Designing a minibinder against ribosomal protein uL6

A tyrosine on a loop of the target is the most distinctive residue of this site, offering a broad ring to pack against and a hydroxyl for hydrogen bonding. Nearby lie a strand and a helix with both polar and nonpolar side chains. The target is large ribosomal subunit protein uL6 from Gammaproteobacteria, and the binder has 64 residues. Every complex described here is a model, and every binding outcome is a prediction drawn from such models, not a measurement.

Target sequence: MSRVAKAPVVQPANVEITLGEGEITVKGPKGTLTQKINRLVKVSKNNEANHIEFAPAANDPKAWAQAGTARAIVNNMVKGVTEGFVVTLELVGVGYRAQSKDKSITLSLGYSHPIEYHLPQGVLVETPSNTVILLKGVDKQILGQVASEIRAFRPPEPYKGKGVKLAGEYIVRKEAKKK

Starting binder: GPDDLGLEFESEEEREQFRRALKAWIRYYRRNRESPKLVESFRDLLREQYGDDWKKIFDYVESQ

The two are predicted to dock like this:
């Protein structure tokens, strides 16, 4: 007995989805993304409902988990090519600054020299202030990777929260110990 | 894994933050390893953050 992943992905009218051998291409107003699909997952289009459906392709215990993963990825692809994604980073700390320039960003993070980070293709960067970085693009996965790489140059420390953090990220704080 | 580096952390939370950073550094290095300027900048960052431990961290990143 086969089962579809719990929630199908809704295909908007302005999104074209093409199923190839072992991959899916999602085309929308903001761009086109292609993703390989795990062989344990069966992807099908329901043209009457305008849904993309995900189900196990094999009798394998991992097939349902892989179907759910594929569904989440494709859902993000649809959102990315229609709405786009924005990831916001915040610099916390006196003298910490960021300045975007062409396809790079220069970070002053309290080291003896600034750090230069080159952005991959498909990622746009803006610095609306010298403590705020906006990463924009259609590919949520690449944006997350870029954000984590920039954050890793100086992750938030637990006492004053100084470092590079994702907007909305809760930083577990320690109280200072005076004994 | 990162535990193989023999580093000590004050808490599981700090160990997890290091694991996250380490994964990110591996991706960063893979993308930038053909740029001597960026690789040297990365080495300098590790020296400033980790002192004597910098080289074992860099060697681990390079090996991945």
């Amino acid at each position: 007995m086969s089962r579809v992943a719990k929630a199908p992905v809704v295909q908007p009218a302005n999104v074209e989805i093409t199923l190839g051998e072992g991959e899916i291409t999602v085309k929308g107003p903001k761009g086109t993304l292609t993703q390989k699909i795990n062989r344990l997952v069966k992807v099908s289009k329901n043209n009457e409902a305008n849904h993309i459906e995900f189900a196990p392709a094999a009798n394998d215990p991992k097939a349902w988990a892989q179907a759910g993963t594929a569904r989440a990825i494709v859902n993000n692809m649809v959102k990315g090519v229609t709405e786009g994604f924005v990831v916001t980073l915040e610099l916390v700390g006196v003298g910490y600054r960021a300045q975007s320039k062409d396809k790079s960003i220069t970070l002053s993070l309290g080291y003896s020299h600034p750090i230069e980070y080159h952005l991959p293709q498909g990622v746009l960067v803006e610095t609306p202030s010298n403590t705020v970085i906006l990463l924009k693009g259609v590919d949520k996965q690449i944006l997350g990777q870029v954000a984590s790489e920039i954050r890793a140059f100086r992750p938030p420390e637990p006492y004053k929260g100084k470092g590079v953090k994702l907007a909305g990220e809760y930083i577990v704080r320690k109280e200072a110990k005076k004994k | 894994g990162p535990d193989d580096l023999g580093l000590e952390f004050e808490s599981e939370e700090e160990r997890e933050q290091f694991r996250r950073a380490l994964k990110a550094w591996i991706r960063y290095y893979r993308r930038n390893r053909e740029s001597p300027k960026l690789v040297e900048s990365f080495r300098d960052l590790l020296r400033e953050q980790y002192g004597d431990d910098w080289k074992k961290i860099f060697d681990y990143v390079e090996s991945q």

The tyrosine is the target's Tyr111, followed by Ser112 and His113 in the loop and by a strand running from Ile115 to His118. The target's helix contributes Gln145, Ser148, Glu149, Arg151, Ala152 and Phe153. The binder's first helix lies mainly against this helix, while its second covers the loop and strand. Each mutant is compared with the template, meaning the best design so far.

The first mutant combines R20L and E48H. The binder's Arg20 sits in the first helix, near the like charge of the target's Arg151. Its Glu48, in the second helix, packs against the target's Tyr111 and Ser112 and hydrogen-bonds to the serine's side chain and backbone. Predicted affinity decreases sharply, and the template stays. The model cannot place this mutant with confidence, so there are no new contacts to read. Histidine may be a poor substitute for the carboxylate, but either mutation could be responsible.

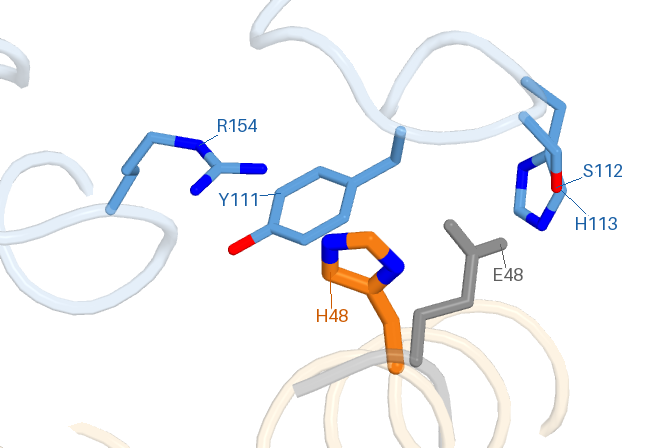
E48H, with the mutant laid onto the template's pose near the target's Tyr111, Ser112, His113 and Arg154; the old side chain is gray, the new one orange and target residues blue. These views use one predicted model apiece and draw its polar contacts as dashes; the text counts only contacts that most of the models share.

E48D alone shortens the same binder glutamate, the partner of the target's Tyr111 and Ser112, by one methylene. This mutant comes out far behind in the prediction and is dropped. Asp48 still touches Tyr111 but no longer bonds to Ser112. Farther away, the binder's Glu14 loses its salt bridge to the target's Lys174, and its Gln17 loses a hydrogen bond to Arg151. Since the charge is unchanged, reach is the likely issue.

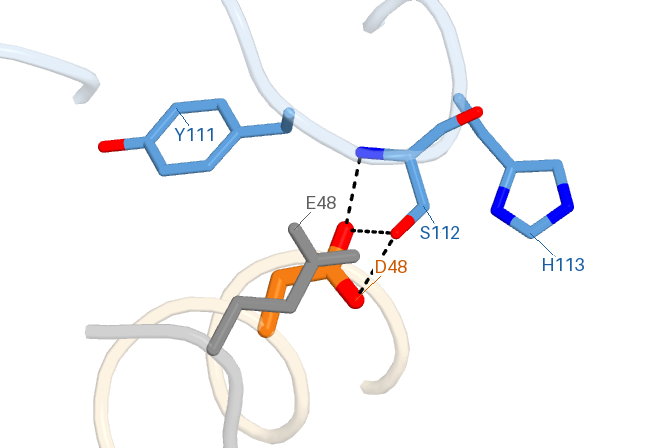
E48D beside the target's Tyr111, Ser112 and His113.

S11P and K37R are made together. The binder's Ser11, in a loop, only grazes the target's Lys174, while its Lys37, in the second helix, forms a salt bridge with the target's Glu116. The modelled interface deteriorates, so neither is kept. Pro11 is just as marginal a contact and Arg37 preserves the bridge, but the binder's Glu10 loses its pairing with Lys174. Proline may restrict the loop that presents Glu10, though its effect is not separated from the arginine's.

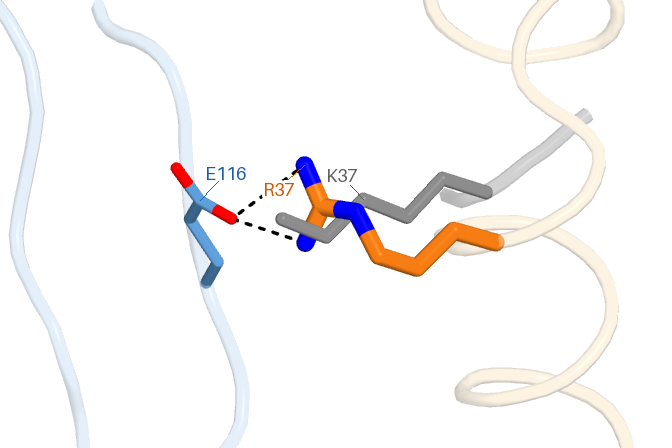
K37R next to the target's Glu116.

Y28H changes a first-helix residue of the binder that lies against the target's Tyr117, Glu149 and Phe153. The result is a large decrease in predicted affinity, and the tyrosine is retained. No reliable pose emerges. A smaller, more polar ring probably cannot fill the space where the target's strand meets its helix.

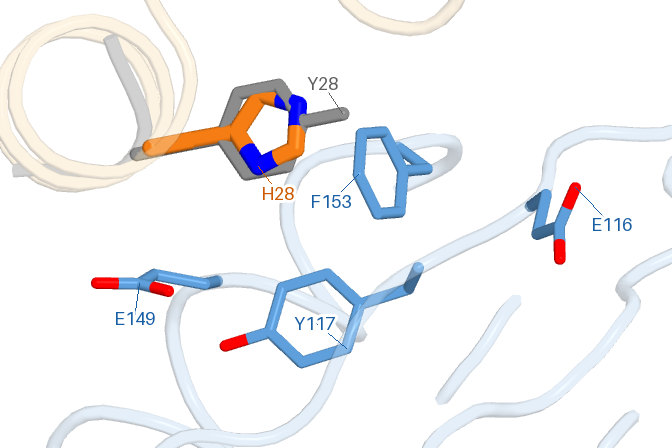
Y28H among the target's Glu116, Tyr117, Glu149 and Phe153.

D44N replaces an acid with an amide in the binder's second helix, where Asp44 hydrogen-bonds to the target's His113. Predicted affinity increases, and this mutant becomes the template. Asn44 makes no persistent contact with the target, so the contacts do not explain the gain. One possibility is that the original bond does not repay the cost of partly shielding a charge from water.

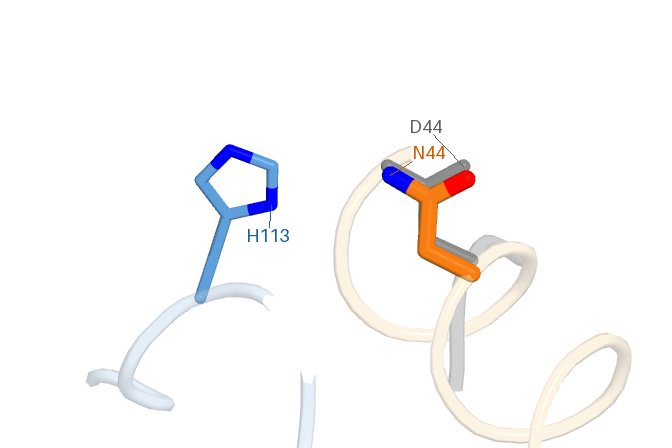
D44N near the target's His113.

A24K puts a long, charged side chain in the binder's first helix, where Ala24 rests against the target's Ser148 and Glu149. The mutant falls far behind in the prediction and is set aside. Its position on the target is uncertain. Lysine might seem a natural partner for Glu149, but the helices probably approach too closely here to admit it.

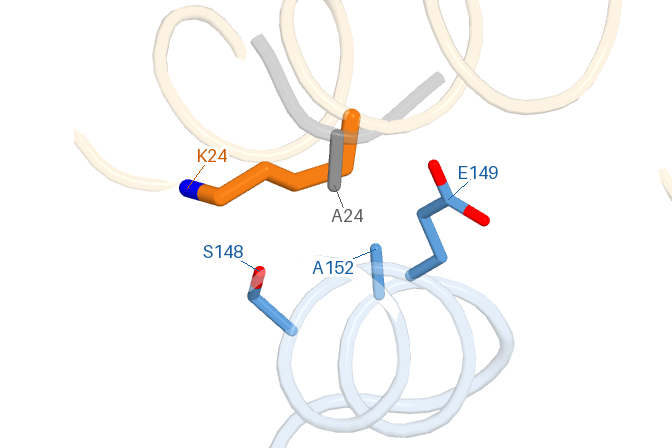
A24K facing the target's Ser148, Glu149 and Ala152.

E48D is now made on the template carrying Asn44, whose Glu48 still packs against the target's Tyr111 and bonds to Ser112. Predicted affinity decreases, less steeply than before, and glutamate stays. This time Asp48 keeps the Tyr111 contact and the bonds to Ser112, and the binder's Tyr28 gains a hydrogen bond to the backbone of the target's Glu116. Broken serine bonds therefore cannot be the whole explanation for aspartate's showing. The longer glutamate may reach the loop with less adjustment of the binder.

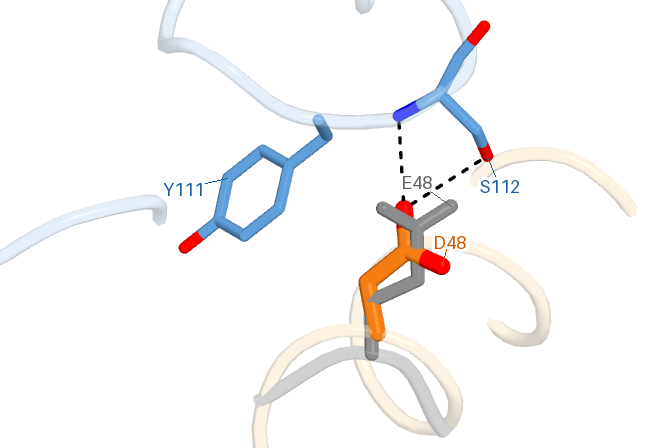
E48D on the Asn44 template, with the target's Tyr111 and Ser112.

L45Y enlarges a second-helix residue of the binder that nestles among the target's Tyr111, Ile115 and Phe153. The modelled interface deteriorates greatly, and leucine remains. Tyr45 keeps the aromatic neighbors and hydrogen-bonds to the backbone of Ala152 and Phe153, but leaves Ile115. New contacts appear elsewhere, including the binder's Phe42 against Phe153 and its Arg31 against the target's Pro120. Meanwhile its Glu10 and Glu14 lose the target's Lys174, and its Glu13 loses Val172. The bulky ring seems to shift the binder, at a cost that the added bonds do not cover.

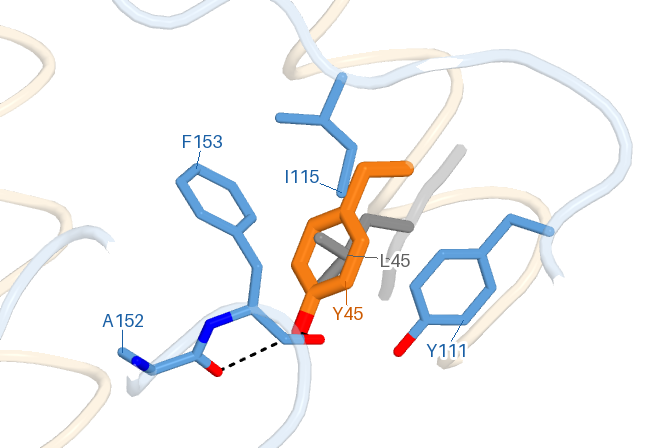
L45Y among the target's Tyr111, Ile115, Ala152 and Phe153.

Y28F and Q49Y alter both binder helices. Tyr28 packs against the target's Tyr117, Glu149 and Phe153, and Gln49 hydrogen-bonds to the target's Tyr111. Together they lower predicted affinity by a wide margin, leaving the template unchanged. The model settles on no trustworthy arrangement. The missing hydroxyl at position 28, the rigid ring at position 49, or both could be the cause.

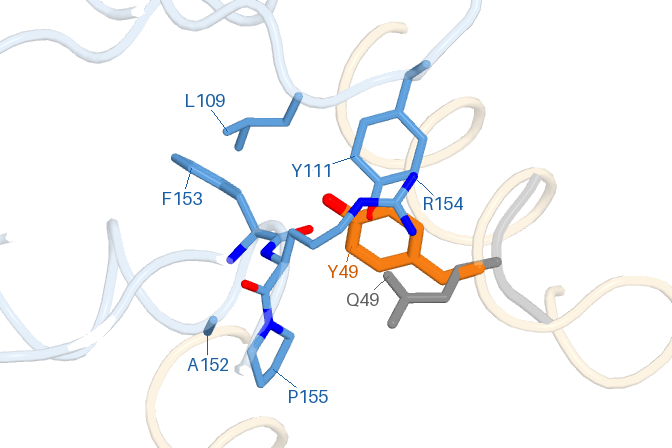
Q49Y, with the mutant laid onto the template's pose near the target's Tyr111, Ala152, Phe153, Arg154 and Pro155.

R27K comes with E48Q. The binder's Arg27, in the first helix, touches the target's Gln145, hydrogen-bonds to Ser148 and forms a salt bridge with Glu149, while its Glu48 holds the loop at Tyr111 and Ser112. The pair comes out well behind in the prediction and is discarded. Gln48 preserves the loop contacts, and the binder's Ala21 now touches the target's Ala152, but Lys27 keeps only Gln145. This points toward the loss of arginine, whose broad guanidinium group can serve both serine and glutamate, although removing the charge at position 48 may also matter.

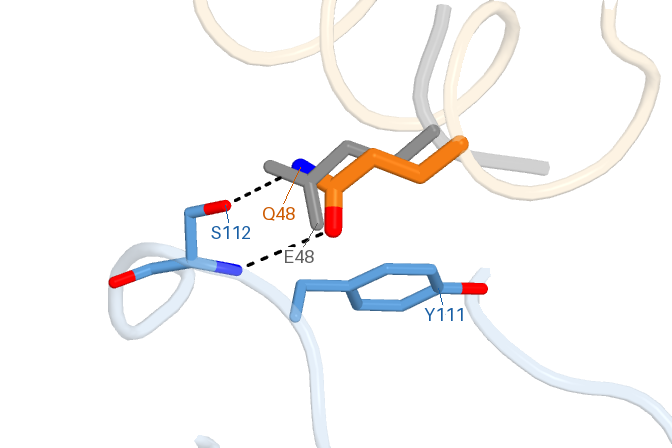
E48Q beside the target's Tyr111 and Ser112.

Y28F is next paired with Q49L, again changing the binder tyrosine that lies on the target's Tyr117, Glu149 and Phe153 and the glutamine that bonds to Tyr111. Predicted affinity decreases greatly, and neither mutation is carried forward. Phe28 keeps the same packing partners, and Leu49 touches Tyr111 without a hydrogen bond. Both positions have lost a polar group while staying in contact, which suggests that nonpolar packing alone is insufficient for at least one of them.

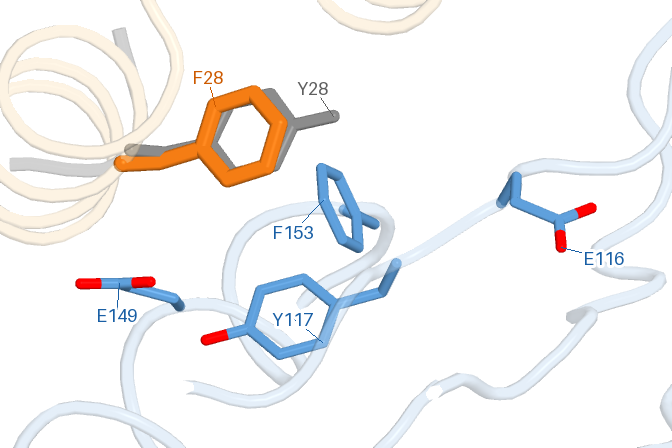
Y28F among the target's Glu116, Tyr117, Glu149 and Phe153.

L38K introduces a charge into the binder's second helix, where Leu38 lies across the target's Glu116 and His118. The modelled interface deteriorates, so the template stands. Lys38 touches only His118 and forms no salt bridge with Glu116. Branched leucine probably covers this stretch of strand better than a flexible, charged chain.

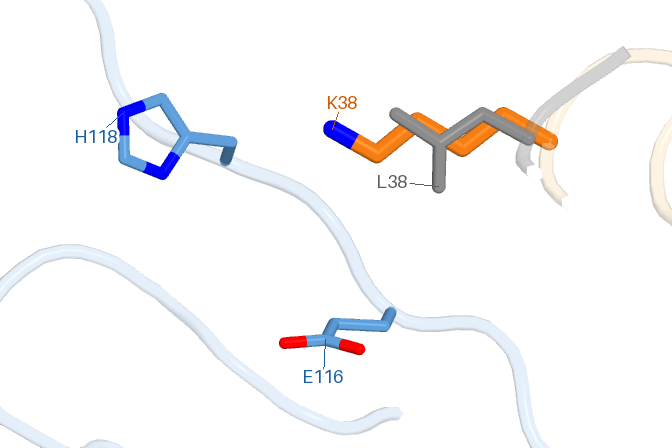
L38K against the target's Glu116 and His118.

Q49R lengthens the binder residue that hydrogen-bonds to the target's Tyr111 and makes it positive. This mutant comes out ahead in the prediction and takes over as the template. Arg49 packs against Tyr111 and hydrogen-bonds to the backbone of the target's Ala152, despite the nearby like charge of Arg154. The binder's Ala21 also meets Ala152. Arginine probably suits the spot because it can lie along the ring and still deliver a polar tip beyond it. The glutamine's bond to Tyr111 appears dispensable.

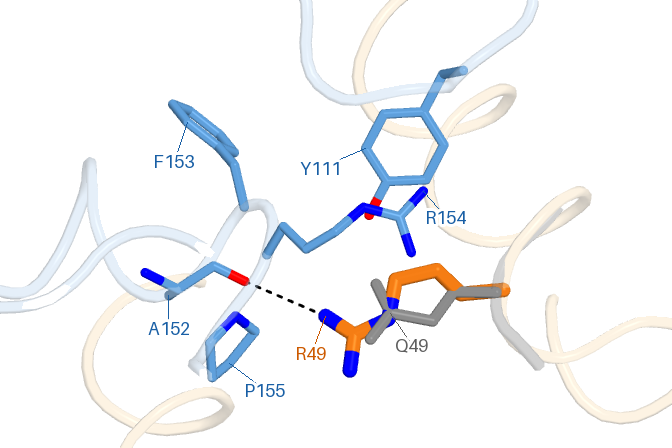
Q49R among the target's Tyr111, Ala152, Phe153, Arg154 and Pro155.

A24H places a ring at the binder alanine that sits against the target's Ser148 and Glu149. Predicted affinity drops steeply, and alanine is kept. As with lysine, the model finds no convincing pose. Similar results from such different side chains suggest that lack of room is the problem.

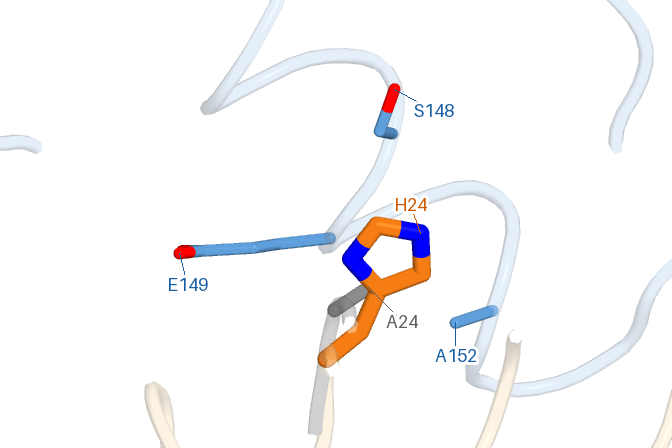
A24H facing the target's Ser148, Glu149 and Ala152.

E14L removes an acid early in the binder's first helix, where Glu14 pairs with the target's Lys174. Predicted affinity is essentially unchanged, and the template is not replaced. Leu14 packs against the target's Pro158, while the binder's Gln17 gains contact with Pro155 and a hydrogen bond to the backbone of Pro156. These contacts may offset the lost salt bridge at this edge of the site.

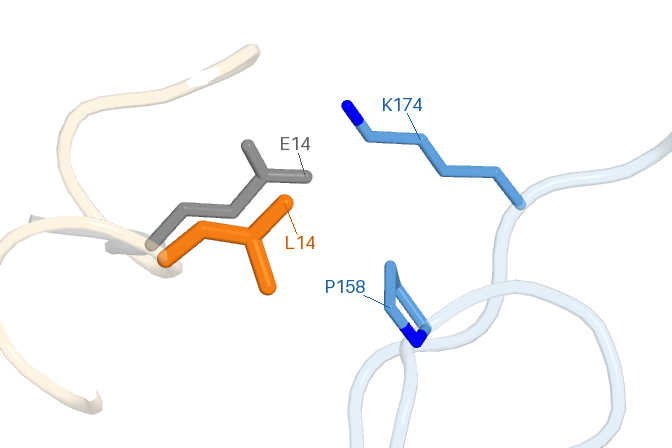
E14L near the target's Pro158 and Lys174.

A21V and W25H change neighboring turns of the binder's first helix. Ala21 and Trp25 both touch the target's Ala152, and the tryptophan also hydrogen-bonds to its backbone. The modelled interface improves, and both mutations enter the template. Val21 reaches the target's Pro155 as well as Ala152, while His25 stays against Ala152 without the bond. The binder's Arg27 now also packs against Glu149, its Tyr28 bonds to the backbone of Glu116, and the backbone of its Ser41 bonds to His113, though its Glu10 loses a bond to the target's Tyr159. Adding bulk at one turn and trimming it at the next may seat the helix better, but neither mutation can be credited alone.

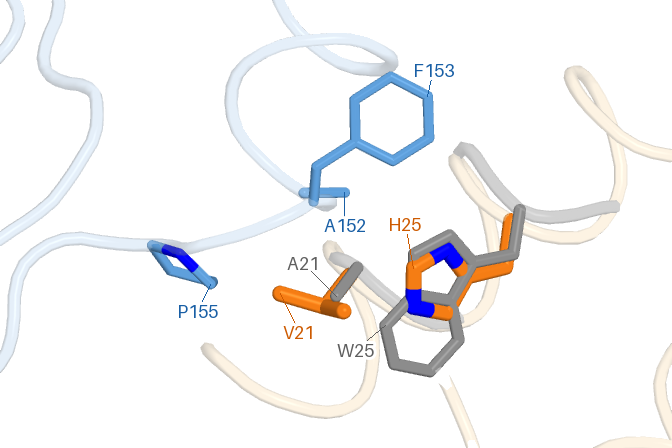
W25H and A21V by the target's Ala152, Phe153 and Pro155.

This design, carrying A21V, W25H, D44N and Q49R, is the best overall. It comes out far ahead of the starting binder in the prediction, with a confidently modelled interface.

Final binder: GPDDLGLEFESEEEREQFRRVLKAHIRYYRRNRESPKLVESFRNLLRERYGDDWKKIFDYVESQ

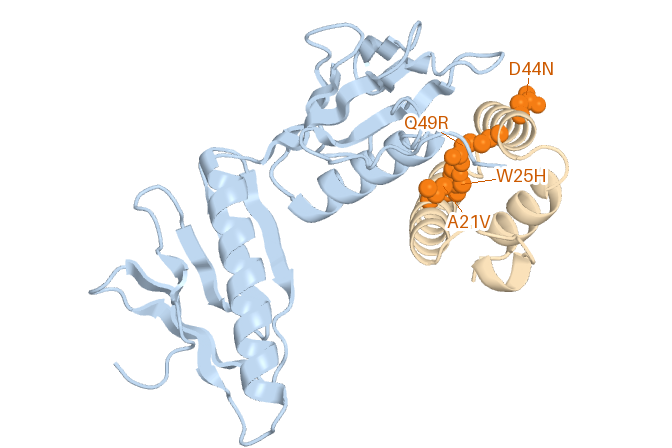
The final complex, with the target in pale blue, the binder in pale orange and side chains that differ from the start as orange spheres.

For this target, the predictions favor a close-fitting core of the binder's Ala24, Tyr28 and Leu45. Position 24 should stay small against the target's Ser148 and Glu149. Position 28 is best left as tyrosine over Tyr117 and Phe153, and position 45 as leucine among Tyr111, Ile115 and Phe153. Leucine is also preferred at binder position 38, and Val21 with His25 is favored as a pair around the target's Ala152.

Around that core, the predictions favor long polar side chains on the binder: Glu48 at the target's Ser112, Arg49 along Tyr111 and, on less direct evidence, Arg27 at Ser148 and Glu149. Neutral asparagine is preferred to aspartate at position 44, while position 14 accepts glutamate or leucine. They argue against adding bulk at 24 or 45, putting histidine at 28, shortening the acid at 48, or placing lysine at 24 or 38 merely because a target glutamate is close.